A cysteine lay on one of the helices of this binding site, among hydrophobic side chains flanked by lysines and an arginine. The target was the tRNA(fMet)-specific endonuclease VapC from Candidatus Venteria ishoeyi, and the binder was a helical miniprotein of 84 residues. Every structure and outcome here came from computation, not measurement.

Target sequence: MKYMLDTNTCIYLMKGKPACVREKMLSLHGQEFFLSSIVISELWFGVFKSQQVDKNILILKCFIEPFTELTYGDAANQVYGNIRAKLQKMGTPIGSLDMLIAAHALAESACLVSNNTKEFSRVEGLVLENWIV

Starting binder: MKNKKEFKKLFKELIKEFKKEDPEVVKFFKDEEIPELFDDPEFQIASINLFFAAQEKDPEKRRKIIRNAKKRMQELVELGKKED

Structure prediction before any mutation:
Amino acid sequence: MKYMLDTNTCIYLMKGKPACVREKMLSLHGQEFFLSSIVISELWFGVFKSQQVDKNILILKCFIEPFTELTYGDAANQVYGNIRAKLQKMGTPIGSLDMLIAAHALAESACLVSNNTKEFSRVEGLVLENWIV
Amino acid sequence: MKNKKEFKKLFKELIKEFKKEDPEVVKFFKDEEIPELFDDPEFQIASINLFFAAQEKDPEKRRKIIRNAKKRMQELVELGKKED
């Protein structure tokens, strides 16, 4: 299965809390793990906002290097437009960055990993898993 | 903590797998040092890198993952020395 991690799931993995997220990932042998360029941008924001910038630069570089980064491209652009129009019609908005991440996961036919299941479940056709138990 | 024991066991198993490929990776994850770093983000990130390396079937890509992880861990150690 192709997994795409949201920003919070990456933060849980880097901090090691909750442990169930890391334990779940480490149990998924032979699976593919991706990071959206949108998520990577959010992680860099977290680094530069932190109190230990120099340390967290090295931690983030070490974290993202073994993943495959997927660039947010034209397929995701078209999916985003469709999702946003549908959600606006339904009167069920989700956060702007979450909408970009959802569109990217759909365009890549990836399972999105997130604990924000209430918002992401509003996106039609999105395969979603929550690793928090 | 049970989760810490299971994590250490998995980490030791991953290190054993990589001894066959790159014995230098063990320098950063000695058993005596692992408990002291267990709750440290550097240790958490290292375990994720070894997880990816364990799954990588292409030997060159696997060696690249290990080399990059070692490089970042060395940089973190040097940064800690400068902050003293």
């Amino acid at each position: 299965m192709k997994y795409m991690l949201d920003t919070n799931t990456c933060i849980y993995l880097m901090k090691g809390k909750p442990a169930c997220v890391r334990e779940k990932m480490l149990s998924l042998h032979g699976q593919e793990f991706f990071l959206s360029s949108i998520v990577i941008s959010e992680l860099w924001f977290g680094v530069f906002k932190s109190q230990q910038v120099d340390k967290n630069i090295l931690i983030l570089k070490c974290f993202i290097e073994p993943f495959t980064e997927l660039t947010y491209g034209d397929a995701a652009n078209q999916v985003y437009g469709n999702i946003r129009a549908k959600l606006q019609k339904m009167g069920t908005p989700i956060g702007s960055l979450d909408m970009l991440i959802a569109a990217h996961a759909l365009a890549e036919s990836a399972c999105l990993v997130s604990n924000n299941t209430k918002e992401f479940s509003r996106v039609e056709g999105l395969v979603l898993e929550n690793w928090i138990v | 903590m049970k989760n810490k024991k299971e994590f250490k066991k998995l980490f030791k198993e991953l290190i054993k797998e990589f001894k066959k490929e790159d014995p230098e990776v063990v320098k950063f994850f000695k058993d005596e040092e692992i408990p002291e770093l267990f709750d440290d983000p550097e240790f958490q990130i290292a375990s994720i890198n070894l997880f990816f390396a364990a799954q990588e079937k292409d030997p060159e890509k696997r060696r690249k993952i290990i080399r990059n992880a070692k490089k970042r861990m060395q940089e973190l150690v040097e940064l800690g020395k400068k902050e003293d």

The binder's third helix lay across the hydrophobic patch around target Cys62, with its fourth helix alongside. Each variant was compared with the parent sequence, the best design so far, and its edits, all in the binder, were kept only if it came out ahead.

## Variant 1

Ile45Phe with Leu79Phe gave a predicted loss. Binder Ile45 had nestled against target Met14, Ile59, Cys62 and Phe63, whereas phenylalanine reached only Cys62, suggesting that the ring fitted poorly. Binder Phe79 stayed against target Asp54 and Lys55 but lost Leu58.

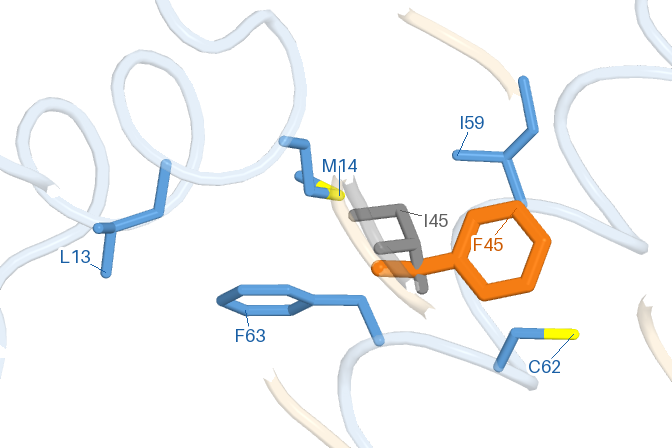
Ile45Phe beside target Met14, Ile59, Cys62 and Phe63, with the old side chain gray, the new one orange and target residues blue. Throughout, dashed lines are the polar contacts of just the one model drawn; the text goes by what most predictions agree on, which may be fewer bonds.

## Variant 2

Leu10Lys with Phe52Val scored far below the parent sequence, and no reliable complex was predicted. Binder Phe52 had covered target Met25, Phe33, Pro66 and Phe67, a surface valine was probably too short to fill. Binder Leu10 had no steady target contact, but a charge there may have disturbed the fold.

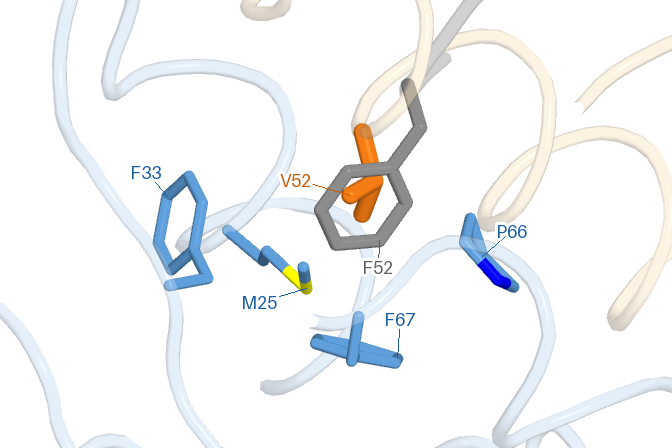
Phe52Val with target Met25, Phe33, Pro66 and Phe67.

## Variant 3

Phe52Met with Arg72Glu came out behind in the prediction. Methionine preserved the hydrophobic contacts except target Met25. Reversing the charge on the binder's fourth helix removed a salt bridge to target Glu65, though also a possible repulsion from Lys61. Either edit could have been responsible.

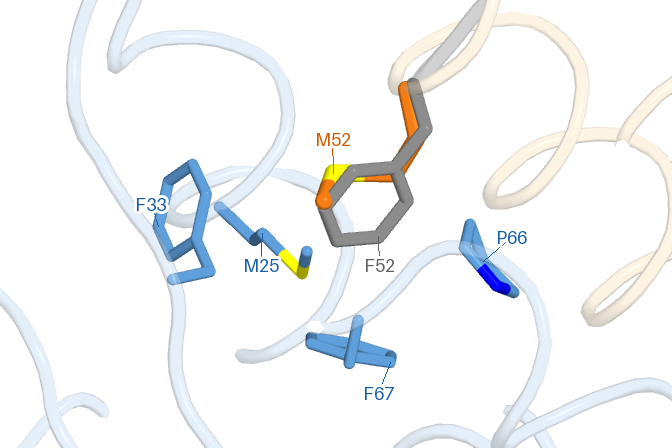
Phe52Met with target Met25, Phe33, Pro66 and Phe67.

## Variant 4

Leu10Ile with Leu79Arg was expected to make a weaker binder. Position 10 remained off the interface. Binder Arg79 gave up leucine's packing on target Asp54, Lys55 and Leu58 and brought a like charge near Lys55, which also lost its salt bridge to binder Glu42.

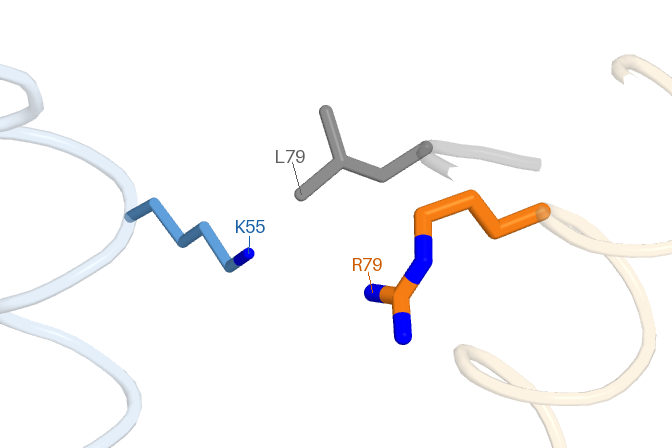
Leu79Arg near target Lys55, with the old binder laid onto the new pose.

## Variant 5

Gln44Asn, Gln55Arg and Leu79Asn produced a large predicted loss. Binder Asn44 left target Gly16, kept a hydrogen bond to Arg22 and added one to the Leu13 backbone. Binder Arg55 bonded to target His29 instead of the Gly30 backbone, and binder Asn79 touched only target Leu58. The lost packing and backbone bond may have outweighed the new bonds.

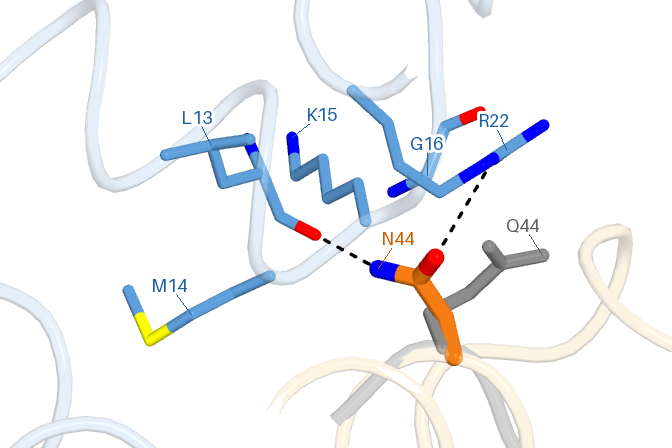
Gln44Asn with target Leu13, Gly16 and Arg22.

## Variant 6

Asp40Glu with Gln44Ser gave a predicted gain and became the parent sequence. Near the start of the third helix, serine exchanged glutamine's contacts with target Gly16 and Arg22 for a hydrogen bond to the Leu13 backbone. Binder Pro41 now met target Lys15, while binder Glu40 had no steady contact. Asparagine had made the same backbone bond, so serine's small size may have mattered too.

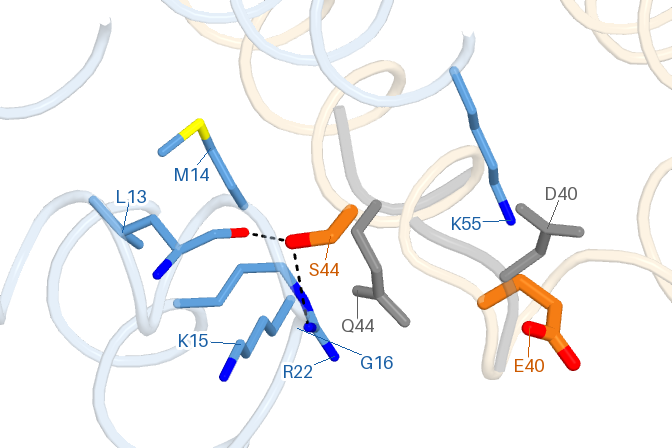
Gln44Ser and Asp40Glu with target Leu13, Lys15, Gly16 and Arg22.

## Variant 7

Ser44Ile with Asn68Ser scored below the parent sequence in the prediction. Isoleucine rested on target Gly16 but had no hydroxyl to offer the Leu13 backbone, a plausible cost. On the fourth helix, binder Ser68 still hydrogen-bonded to target Glu65 but no longer packed against it.

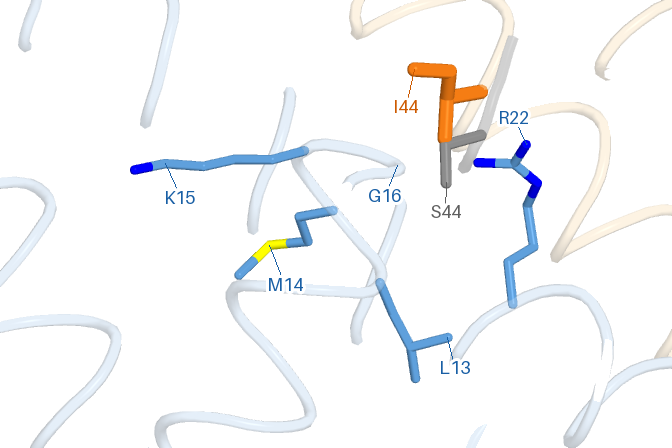
Ser44Ile with target Leu13, Lys15 and Gly16.

## Variant 8

A predicted loss followed Phe51Tyr with Ile65Asn. Binder Tyr51 added a hydrogen bond to the target Leu28 backbone but drew away from Met25, and binder Asn65 lost a glancing contact with target Pro66. The extra bond apparently did not repay the lost hydrophobic contact.

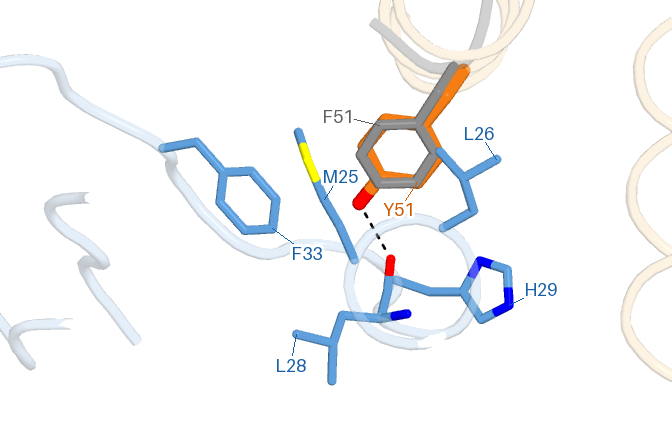
Phe51Tyr with target Met25, Leu26, Leu28 and Phe33.

## Variant 9

Phe52Asp, Arg72Met and Leu76Asp came out far behind, with no dependable placement of the binder in the prediction. Carboxylates replaced the side chains that had covered the target's Phe33 patch and its Leu58 and Ile59. Burying such charges was probably costly, although the loss of binder Arg72 could have contributed.

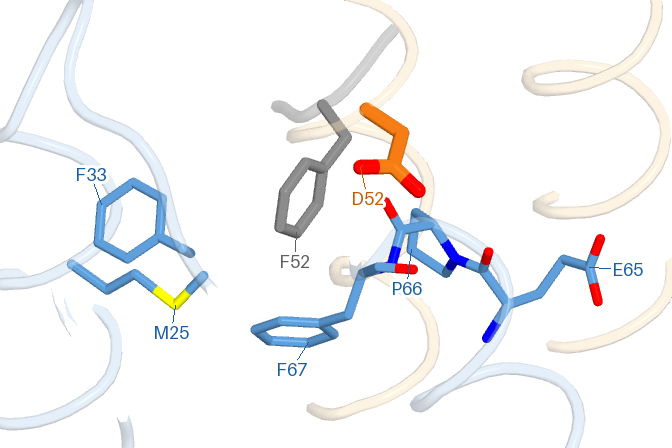
Phe52Asp near target Met25, Phe33, Pro66 and Phe67, with the variant laid onto the earlier design's pose.

## Variant 10

Glu42Ser, Ile45Val and Phe52Met were expected to make a stronger binder, and all were carried forward. Binder Ser42 only grazed target Ile59, while binder Asp39 took over the salt bridge to target Lys55. Binder Val45 kept target Ile59, Cys62 and Phe63 but lost Met14, and binder Met52 again lost only target Met25. These trimmed contacts did not readily explain the gain, but methionine was evidently tolerated.

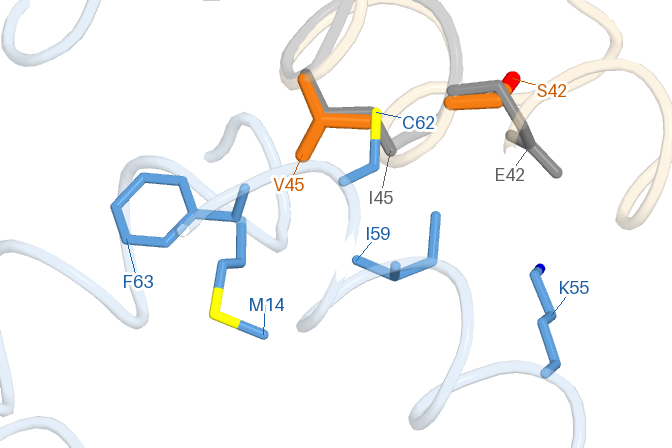
Ile45Val and Glu42Ser with target Met14, Lys55, Ile59, Cys62 and Phe63.

## Variant 11

Glu21Phe with Gly80Gln came out ahead in the prediction, giving a new parent sequence. On the first helix, phenylalanine gave up glutamate's hydrogen bond to target His29 but still packed against it, perhaps favorably, ring against ring. Binder Gln80 had no steady target contact, though replacing glycine may have stabilized the fourth helix.

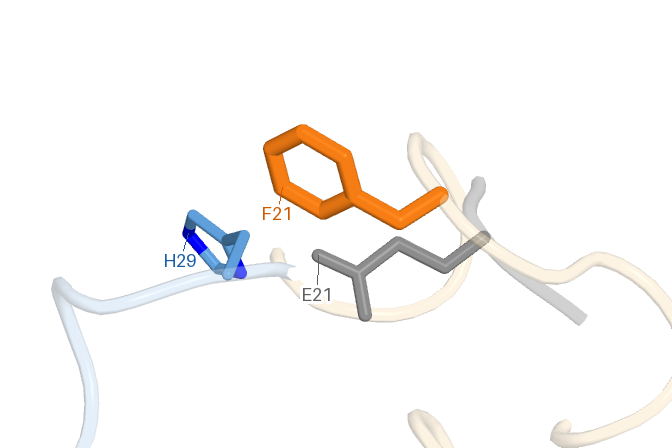
Glu21Phe beside target His29.

## Variant 12

Lys12Glu with Arg72Phe brought a predicted loss. Binder position 12 stayed off the interface. Binder Phe72 kept target Cys62 and gained Leu58 and Ile59, but left Lys61 and forfeited the Glu65 salt bridge. The first helix also lost packing on target Leu26 and His29.

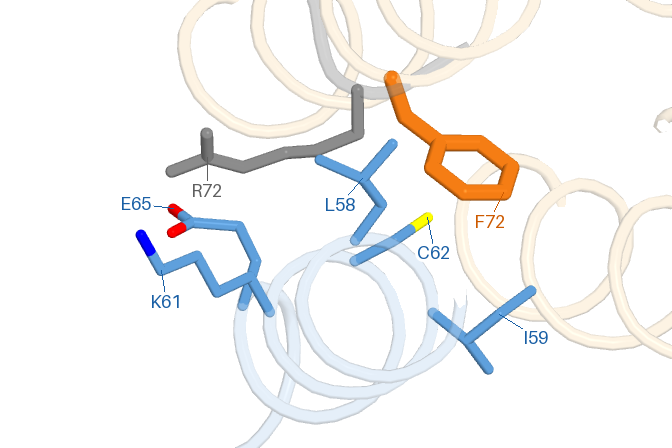
Arg72Phe with target Leu58, Ile59, Lys61, Cys62 and Glu65.

## Variant 13

Lys8Glu, Lys30Arg and Arg72Phe were expected to give a much weaker binder. Neither of the first two positions held a steady target contact. Binder Phe72 now lay on target Lys61 and Cys62, and the Glu65 salt bridge and first-helix packing were again lost. The contacts did not explain why this loss was larger.

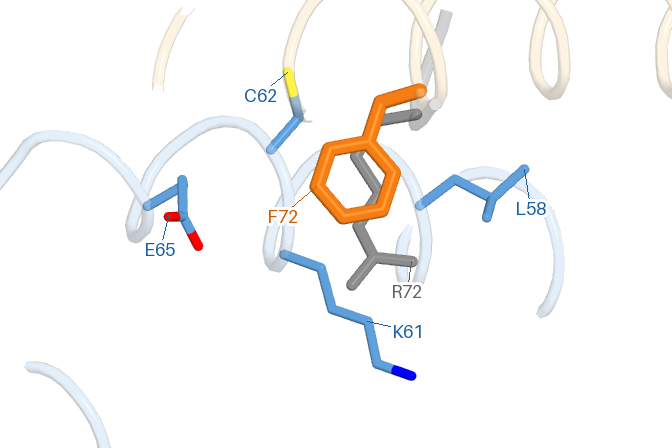
Arg72Phe with target Leu58, Lys61, Cys62 and Glu65.

## Variant 14

Val26Ile with Phe38Asp scored below the parent sequence, although neither position steadily touched the target and the modelled contacts were unchanged. The cause may have lain within the binder, perhaps in the loop that carried Phe38 into the third helix.

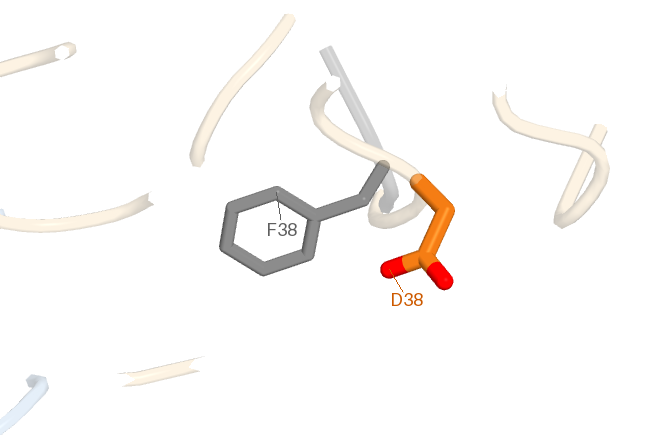
Phe38Asp, with no target residue close enough to be drawn.

## Variant 15

Asp39Gly with Leu76Thr led to a large predicted loss. Glycine removed the binder loop's salt bridge to target Lys55. Threonine only brushed target Leu58, where leucine had covered both Leu58 and Ile59. Charge pairing and hydrophobic cover were lost together, and both probably mattered.

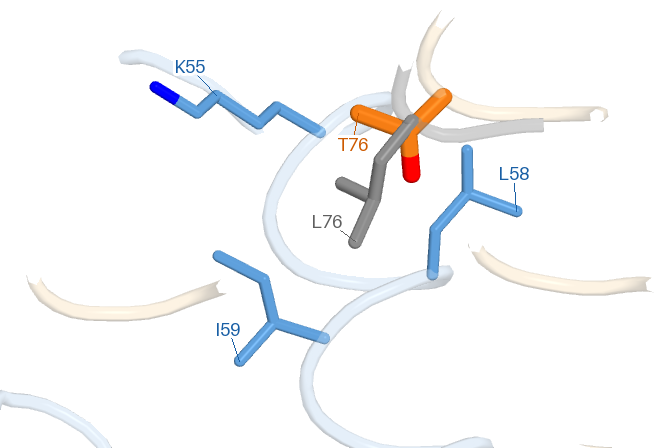
Leu76Thr with target Lys55, Leu58 and Ile59.

## Variant 16

Asn49Ser, Phe51Gln and Lys64Arg fell behind in the prediction. Binder Ser49 kept the hydrogen bond to the target Cys62 backbone but lost Pro66. Binder Gln51 left target Met25 and Phe33 and bonded to Arg22, while binder Arg64 formed a salt bridge with target Glu65. Polar gains again seemed a poor exchange for packing.

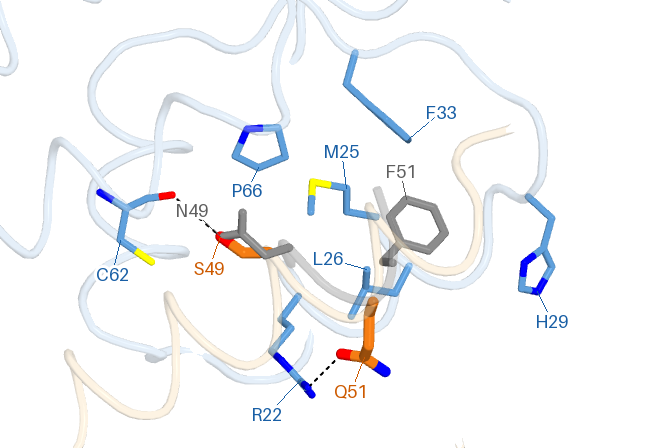
Phe51Gln and Asn49Ser with target Arg22, Met25, Phe33, Cys62 and Pro66.

## Variant 17

Phe18Ile, Glu40Arg and Pro41Ala were expected to weaken binding. Binder Ile18 lost the ring's contacts with target Leu26 and His29. Binder Glu40 had by now formed a salt bridge with target Arg22, and arginine replaced this with a like charge near target Lys17. Alanine only skimmed target Lys15, where proline had packed.

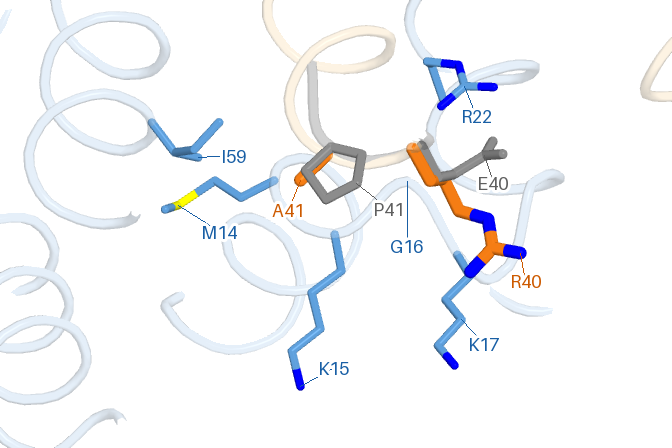
Glu40Arg and Pro41Ala with target Lys15, Gly16, Lys17 and Arg22.

## Variant 18

Phe21Asp with Ser44Asp scored far below the parent sequence in the prediction. Binder Asp21 lost target His29. Binder Ser44 had hydrogen-bonded to both target Arg22 and the Leu13 backbone. Aspartate lost the backbone bond and formed a salt bridge with Arg22, but binder Glu40 lost its own, so the new charge probably added little.

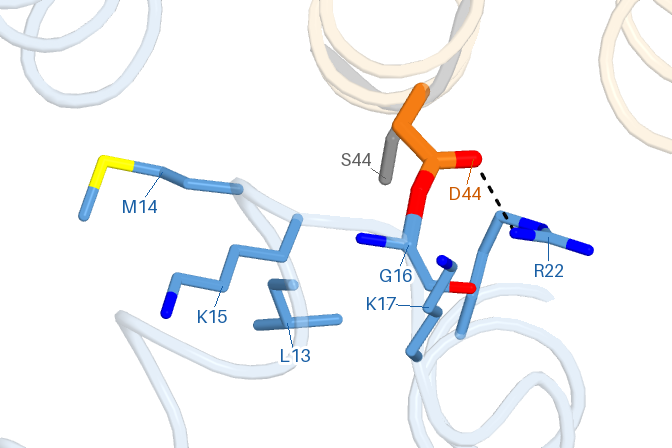
Ser44Asp with target Leu13, Gly16 and Arg22.

Variant 11 was the best design overall, with a confidently modelled interface and a large predicted gain over the start. It carried Glu21Phe, Asp40Glu, Glu42Ser, Gln44Ser, Ile45Val, Phe52Met and Gly80Gln.

Final binder: MKNKKEFKKLFKELIKEFKKFDPEVVKFFKDEEIPELFDEPSFSVASINLFMAAQEKDPEKRRKIIRNAKKRMQELVELQKKED

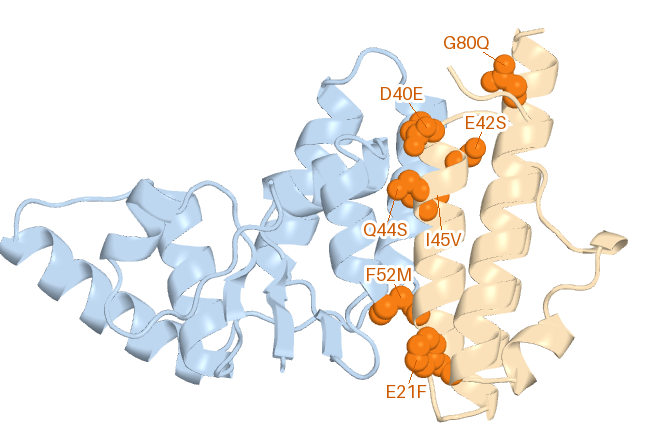
The final complex, with the target pale blue, the binder pale orange and the side chains that differ from the start as orange spheres.

Because edits always came in groups, each position's preference remained an inference. At the core, the predictions favored a hydrophobic third helix: binder Val45 and Ile48 against target Phe63, Phe51 over target Met25 and Leu26, and methionine or phenylalanine at 52 over target Phe33, Pro66 and Phe67. Binder Ser44, Asn49 and Gln55 supplied hydrogen bonds to the target backbone.

At the rim, they favored binder Phe18 and Phe21 against target His29, leucines at 76 and 79 along the target helix bearing Lys55 and Leu58, and complementary charges: binder Asp39, Glu40 and Arg72 facing target Lys55, Arg22 and Glu65, respectively. They argued against a bulky ring at 45, a short or charged side chain at 52, positive charge at 40 or 79, and trading hydrophobic cover for extra polar bonds.